# Tuning a minibinder for a KilA-N domain-containing protein

The target is the KilA-N domain-containing protein of Escherichia coli.

Target sequence: MKSLTLFNQPIRIGEDGMICLTDMWKASGKSESESPYHYLRNKQTKEFLAELEKNHESVVFTERGVHGGTYGGKVVAYDYAALFKPRVK

Starting binder: QESAIEVAIKIVERALEEFEAKAEEGGNGDNNEDDNLFARIIKVFVEEVVVRAEEADDGKSEREWKELQKMREPIRKIFIRVLKRRKRRKKQ

The two are predicted to dock like this:
Amino acid sequence: MKSLTLFNQPIRIGEDGMICLTDMWKASGKSESESPYHYLRNKQTKEFLAELEKNHESVVFTERGVHGGTYGGKVVAYDYAALFKPRVK
Amino acid sequence: QESAIEVAIKIVERALEEFEAKAEEGGNGDNNEDDNLFARIIKVFVEEVVVRAEEADDGKSEREWKELQKMREPIRKIFIRVLKRRKRRKKQ
């Protein structure tokens, strides 16, 4: 069974290797400032994604329905994960 | 006091090196295996930051997170540089 687990919660990985950022967000605590929506609206993020696409990397894809969510390539998932704020105890 | 920039760069570079080393040793069965290994590297990176926050001084975790945010652009440049190198080697 091949899957990503973050904070003991499963993260969907599509057939093309795209990683579900929505699941990562849910696992991180669903902070509004850390949502995929806010991440993708950031100007510096858009510039980064454009560079990735120019270099033939998969960037983002949004899917509707039961498996709905925002998916990102491996590099995008790395970059997105670095946004997460440490949990407070 | 070591900056979070140096720590994050070391973690990313080491994870990428280990990922490439394991793939080269012939443990690669298919693309799904590589994707799962890459996902494990993401897990280690993120949880390492969280574990440090939970084990150490509360103020330390917030400082490390703030330093990591300053590193987002430098790390992005590292990824682009690596991708450009792979693209050029494949083209040649």

The structures and binding effects described here are computed predictions rather than measurements.

## Candidate 1: F79->Y

Problem: What happens when F79->Y adds a hydroxyl to an aromatic ring on binder helix 3?

Solution: The candidate ranks about level with the start, which remains the working design. F79 lies against target V75 and Y78, while tyrosine keeps V75 and trades Y78 for L52, apparently an even exchange in this setting.

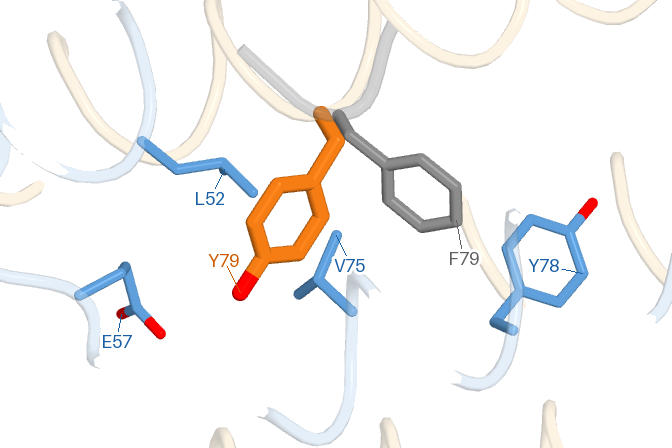
F79->Y beside target L52, E57, V75 and Y78, with the old side chain gray, the new one orange and target residues blue. The close-ups each come from a single predicted structure, whose polar contacts are dashed; the text goes by what most predictions agree on, which may be fewer bonds.

## Candidate 2: I42->V

Problem: Does trimming a methyl group from binder helix 2 with I42->V matter?

Solution: Predicted binding hardly changes, and I42 stays. Isoleucine touches target A77 and Y78, whereas valine reaches only Y78. The A77 contact therefore seems dispensable here.

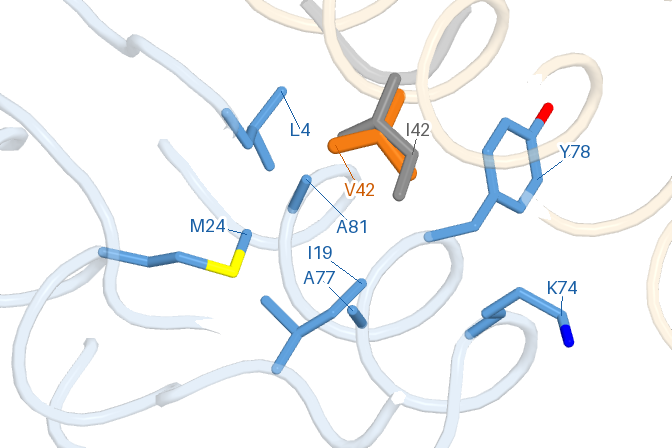
I42->V among target residues including K74, A77, Y78 and A81.

## Candidate 3: F38->L, E47->D, R76->A, L83->I

Problem: How does the binder fare with F38->L and E47->D on helix 2, plus R76->A and L83->I on helix 3?

Solution: It underperforms in silico and is set aside. Binder R76 normally hydrogen-bonds to target T45 and the Q44 backbone, rests on F48 and forms a salt bridge with D79. Alanine cannot supply those polar bonds, making it a suspect. However, no reliable bound structure emerges, and the mutations cannot be judged separately.

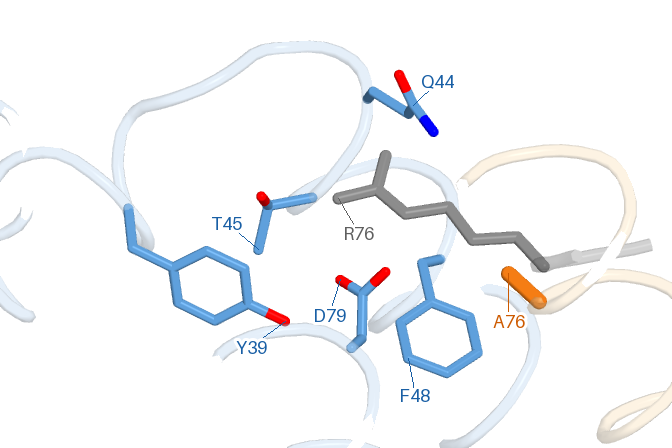
The R76->A site with target Y39, Q44, T45, F48 and D79.

## Candidate 4: E33->V, S61->A, E73->D, R76->P

Problem: What follows from combining E33->V on binder helix 2 with S61->A, E73->D and R76->P on helix 3?

Solution: The set is predicted to weaken binding and is dropped. The binder cannot be placed with confidence. Proline lacks arginine's charge and tends to disrupt helices, a plausible cause, though the other mutations may contribute.

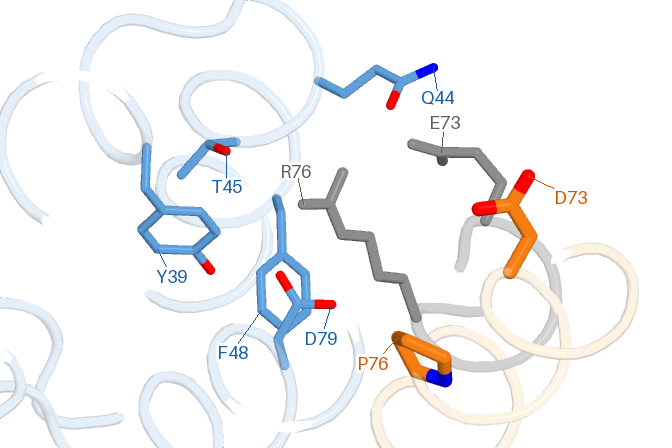
The R76->P and E73->D sites with target Q44, T45, F48 and D79.

## Candidate 5: R76->Y

Problem: What does R76->Y alone do, placing an aromatic ring on binder helix 3?

Solution: It ranks lower, so R76 stays. The bound arrangement is again uncertain, but this time one mutation is responsible. Tyrosine cannot form the salt bridge to target D79, and its rigid ring may fit poorly where a flexible polar chain sat.

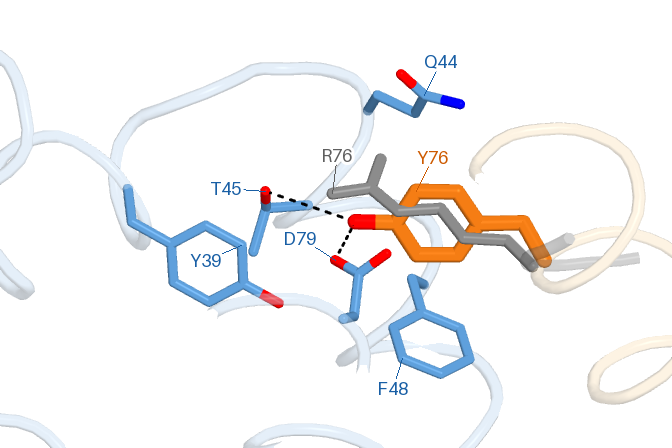
The R76->Y site with target Q44, T45, F48 and D79.

## Candidate 6: K84->M

Problem: Does removing a positive charge from binder helix 3 with K84->M make a difference?

Solution: The ranking holds about steady, and K84 is retained. Lysine only grazes target E51 and N55, and methionine only grazes N55, so there seems to be little at stake.

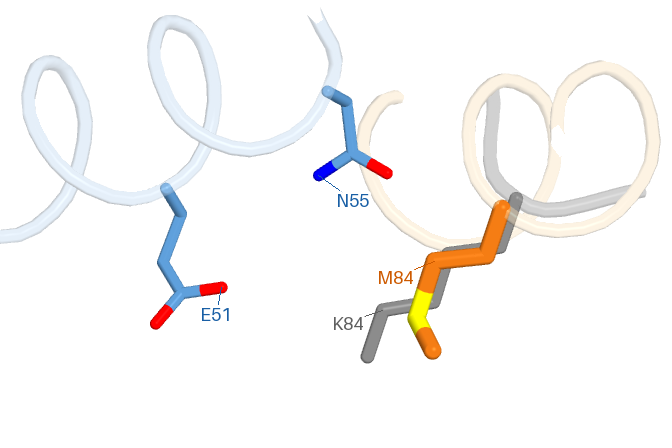
K84->M near target E51 and N55.

## Candidate 7: E73->R

Problem: How does the charge reversal E73->R on binder helix 3 play out?

Solution: It performs much like the working design in silico and is not adopted. Glutamate leans on target Q44, while arginine finds no lasting partner, suggesting that this contact contributes little.

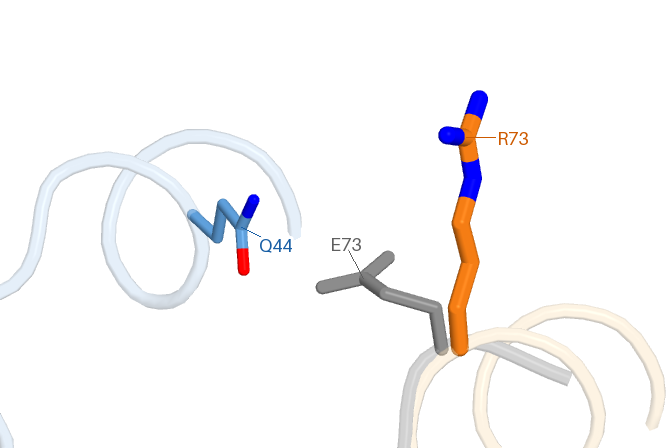
E73->R near target Q44.

## Candidate 8: L68->S

Problem: What if L68->S puts a small polar residue in place of a hydrophobic one on binder helix 3?

Solution: Modelled binding is essentially unchanged, and L68 remains. Neither side chain engages the target consistently. Binder R72 loses its hydrogen bond to the target D79 backbone, at no evident cost.

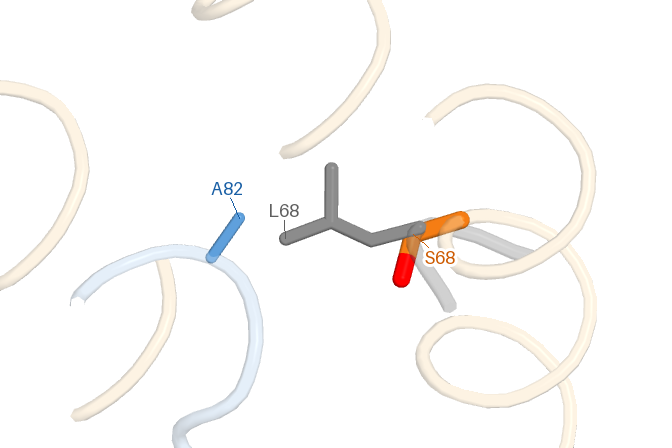
L68->S near target A82.

## Candidate 9: F38->R

Problem: What comes of exchanging a ring for a positive charge on binder helix 2 with F38->R?

Solution: The candidate roughly ties with the working design, which keeps F38. Phenylalanine rests on target K74, whereas arginine just brushes D16, and the binder shifts. Binder D35 loses its salt bridge to target K74, and binder V46 and V50 leave target F7. New packing of binder I42 against target G17, I19 and K74 may compensate.

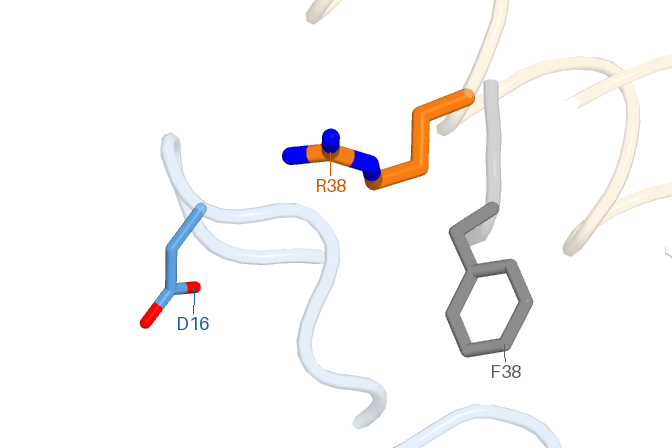
F38->R near target D16, with the old binder overlaid on the new pose.

## Candidate 10: E33->D, K43->R, L68->F, R76->Q

Problem: Where does the binder rank with E33->D and K43->R on helix 2, and L68->F and R76->Q on helix 3?

Solution: It ranks about the same, and nothing is carried forward. Binder Q76 gives up the salt bridge but still packs against target F48 and hydrogen-bonds to D79. Binder F68 now meets target A82, and binder R72 bonds to target N42. Glutamine may partly replace arginine while these gains cover the rest.

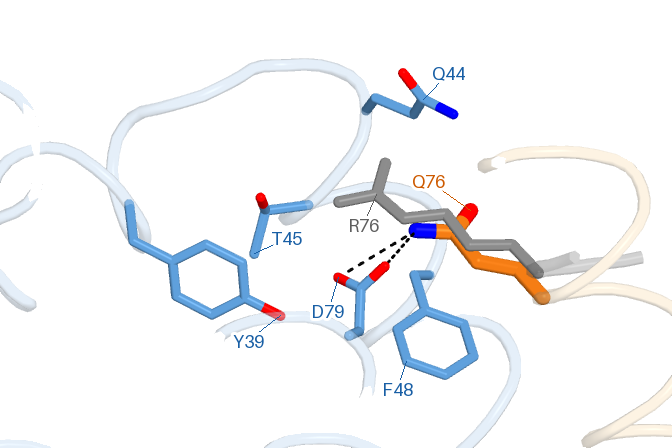
R76->Q with target Q44, T45, F48 and D79.

## Candidate 11: I80->L

Problem: Does moving a side-chain branch with I80->L on binder helix 3 change the prediction?

Solution: The mutation is about neutral in silico, so I80 stays. Both isomers contact target F48 and E51, though leucine misses L52. Binder K87 also leaves target H56 as binder W65 gains target F84. Either hydrophobic shape appears acceptable.

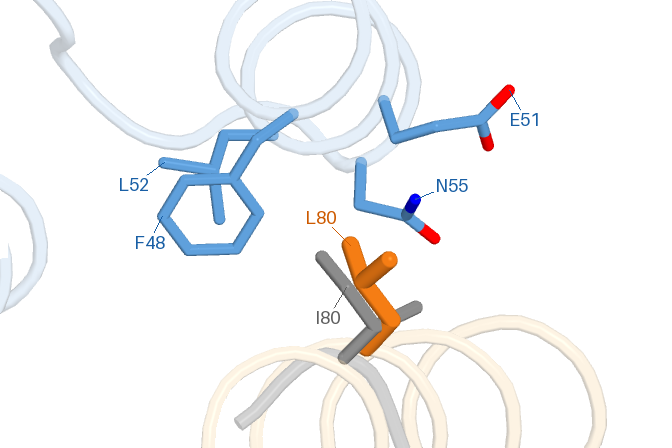
I80->L with target F48, E51, L52 and N55.

## Candidate 12: V12->I, V50->L, E54->D, L83->A

Problem: What is the joint effect of V12->I on binder helix 1, V50->L and E54->D on helix 2, and L83->A on helix 3?

Solution: The combination is predicted to strengthen binding greatly and becomes the working design. Binder I12 reaches target Y78, where valine had no stable contact. Binder L50 lies against target F84 and K85, whereas valine touched F7. Binder D54 packs against target P86 and R87 and hydrogen-bonds with R87 and K89. Binder A83, like leucine before it, touches target E57.

Elsewhere, binder F19, D34 and K43 gain contacts with target V75, K74 and T5, respectively. Broader hydrophobic coverage may explain the gain, but no single mutation can claim it.

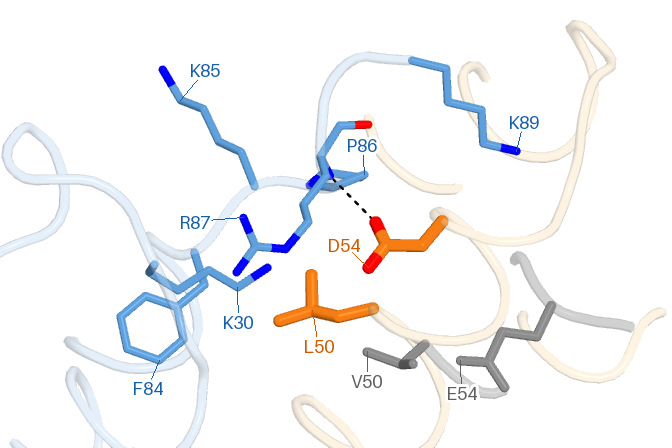
E54->D and V50->L with target K30, F84, K85, P86, R87 and K89, the old binder overlaid on the new pose.

## Candidate 13: D54->E

Problem: What happens when D54->E returns this position on binder helix 2 to its starting residue?

Solution: The candidate outperforms the working design in silico and replaces it. Glutamate keeps the packing against target P86 and R87 and the bond to the R87 backbone. It loses the bond to target K89 but forms a salt bridge with K30, probably thanks to its longer reach. The preceding gain evidently did not require E54->D.

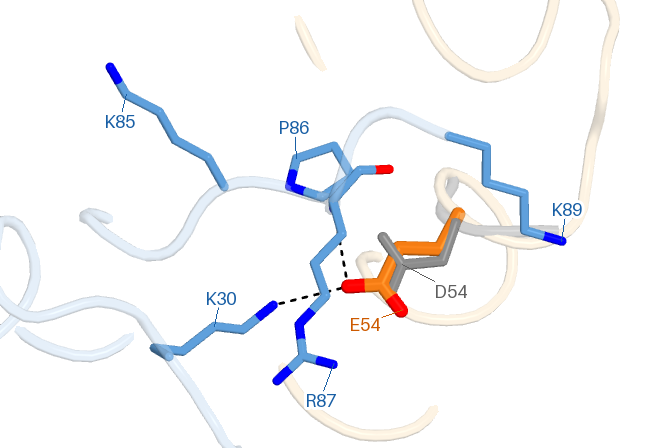
D54->E with target K30, P86, R87 and K89.

## Candidate 14: E47->N

Problem: How does binder helix 2 respond to a shorter, uncharged side chain from E47->N?

Solution: Binding is predicted to weaken, so E47 is kept. Glutamate lies against target F7 and hydrogen-bonds to its backbone, while asparagine holds no stable contact, perhaps for lack of length. Binder K43 also loses its hydrogen bonds to target T5, suggesting a looser grip on that loop.

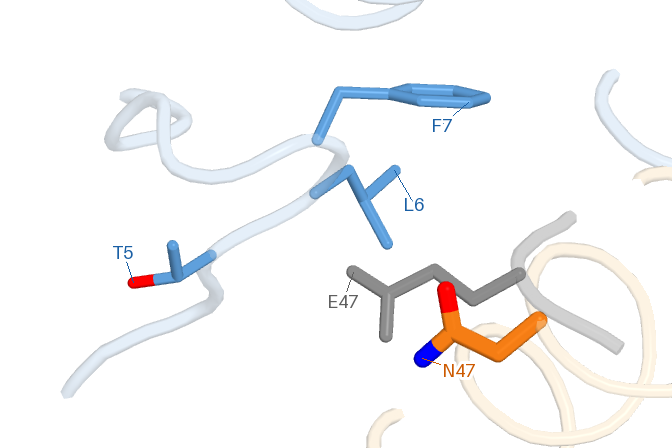
E47->N beside target T5, L6 and F7.

## Candidate 15: R76->Q

Problem: What does R76->Q on binder helix 3 do on its own in the current working design?

Solution: It ranks lower and is discarded. Glutamine still touches target F48 and hydrogen-bonds to Q44 and D79, but the D79 salt bridge and T45 hydrogen bond disappear. Charge pairing thus seems valuable. In candidate 10, the accompanying mutations or the different background may have masked its loss.

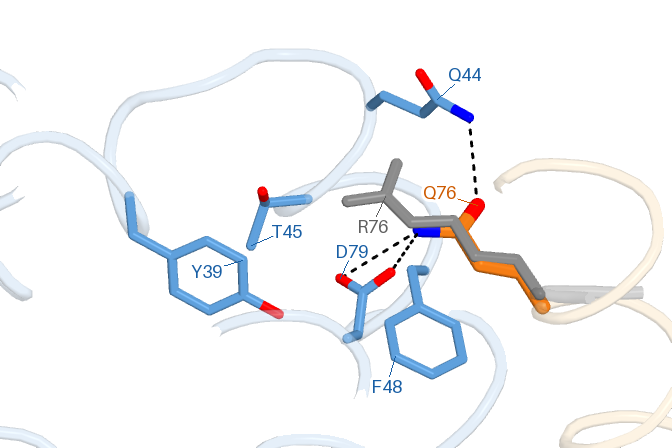
R76->Q beside target Q44, T45, F48 and D79.

## Candidate 16: I12->L

Problem: How does the isomer swap I12->L on binder helix 1 turn out?

Solution: It underperforms by a wide margin in silico, and I12 stays. Both residues touch target Y78, although binder L50 loses target K85 and binder R72 loses target A82. These changes do not readily explain so large a drop. Isoleucine's shape may help position the binder's helices.

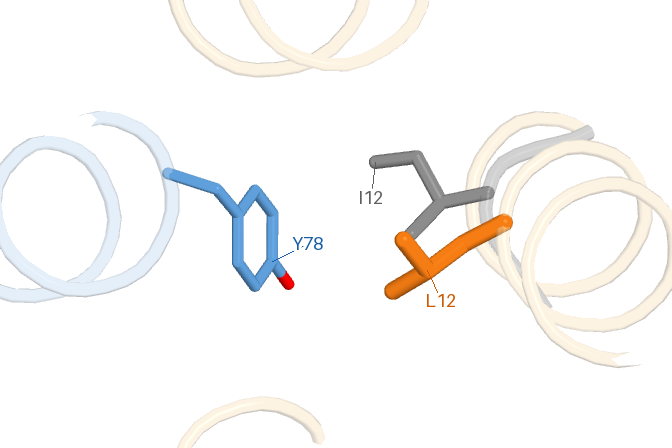
I12->L beside target Y78.

## Candidate 17: A83->V

Problem: What results from adding bulk to binder helix 3 with A83->V?

Solution: The mutation is predicted to weaken binding sharply, so A83 remains. Valine keeps target E57 and adds N55, yet binder F38, I42 and K43 lose contacts with target V75, A77 and T5, respectively. A side chain larger than alanine may alter how the binder sits, outweighing any local gain.

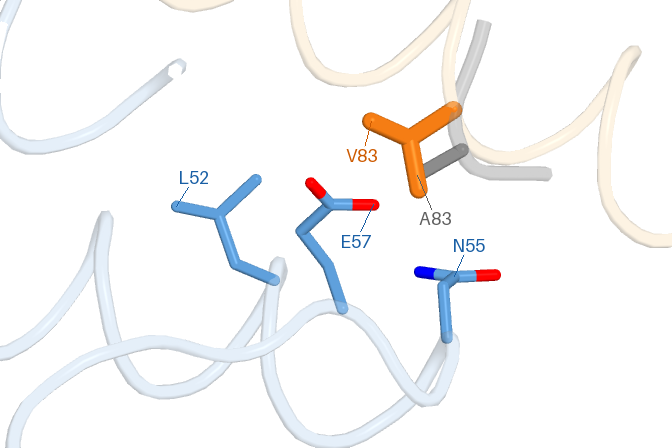
A83->V with target L52, N55 and E57.

## Candidate 18: F79->Y

Problem: How does F79->Y on binder helix 3 fare in the present working design?

Solution: It ranks far lower, and F79 is retained. Both rings contact target F48, V75 and Y78. However, binder F19, D34 and L50 part from target V75, K74 and K85, respectively, even as binder R86 gains a salt bridge to target E57. The hydroxyl tolerated in candidate 1 may be harder to accommodate in this more extensively packed interface.

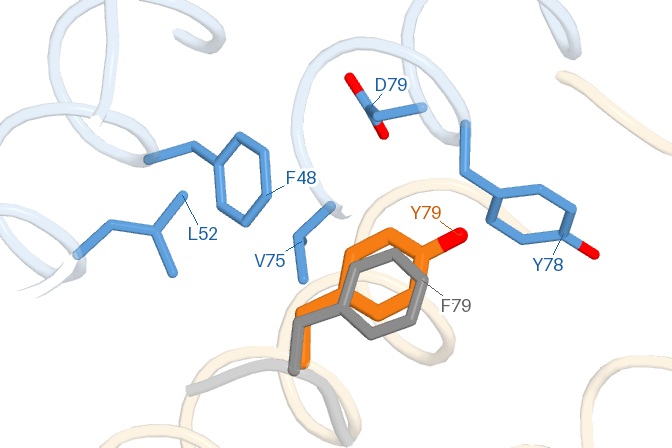
F79->Y with target F48, L52, V75, Y78 and D79.

## What this target wants from a binder

The best design overall is candidate 13, which ranks far higher than the start and has a confidently predicted interface. Its net mutations are V12->I, V50->L and L83->A.

Final binder: QESAIEVAIKIIERALEEFEAKAEEGGNGDNNEDDNLFARIIKVFVEEVLVRAEEADDGKSEREWKELQKMREPIRKIFIRVAKRRKRRKKQ

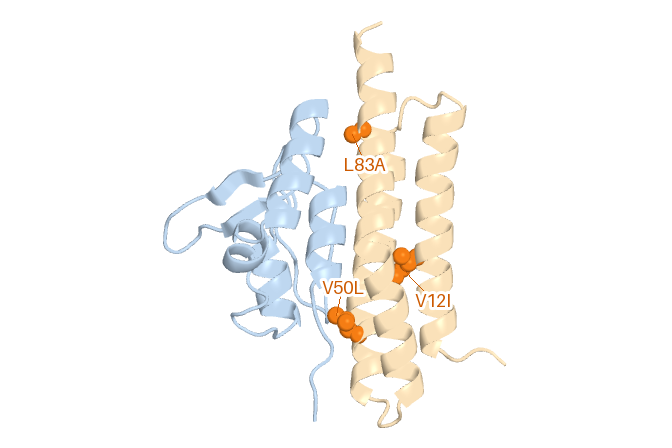
The final complex, with the target pale blue, the binder pale orange and side chains that differ from the start as orange spheres.

The predictions favor broad hydrophobic coverage around target V75 and Y78, supplied by binder I12, F19, F38, I41, I42, I75 and F79. Binder F45, V46 and L50 extend it toward target A81, F7 and F84. Exact side-chain identity counts at several binder positions, with isoleucine preferred at 12, phenylalanine at 79 and the small alanine at 83.

Around this patch, the predictions favor long, charged side chains: binder R76 for target D79, binder E54 for target K30, and binder E47 for the target F7 backbone.

In the final binder, they argue against shortening E47 or E54, neutralizing R76, and placing leucine at 12, valine at 83 or tyrosine at 79. Binder positions 38, 42, 68, 73, 80 and 84 tolerate the single mutations tried in the starting design, but as position 79 shows, such tolerance needs rechecking once the interface changes.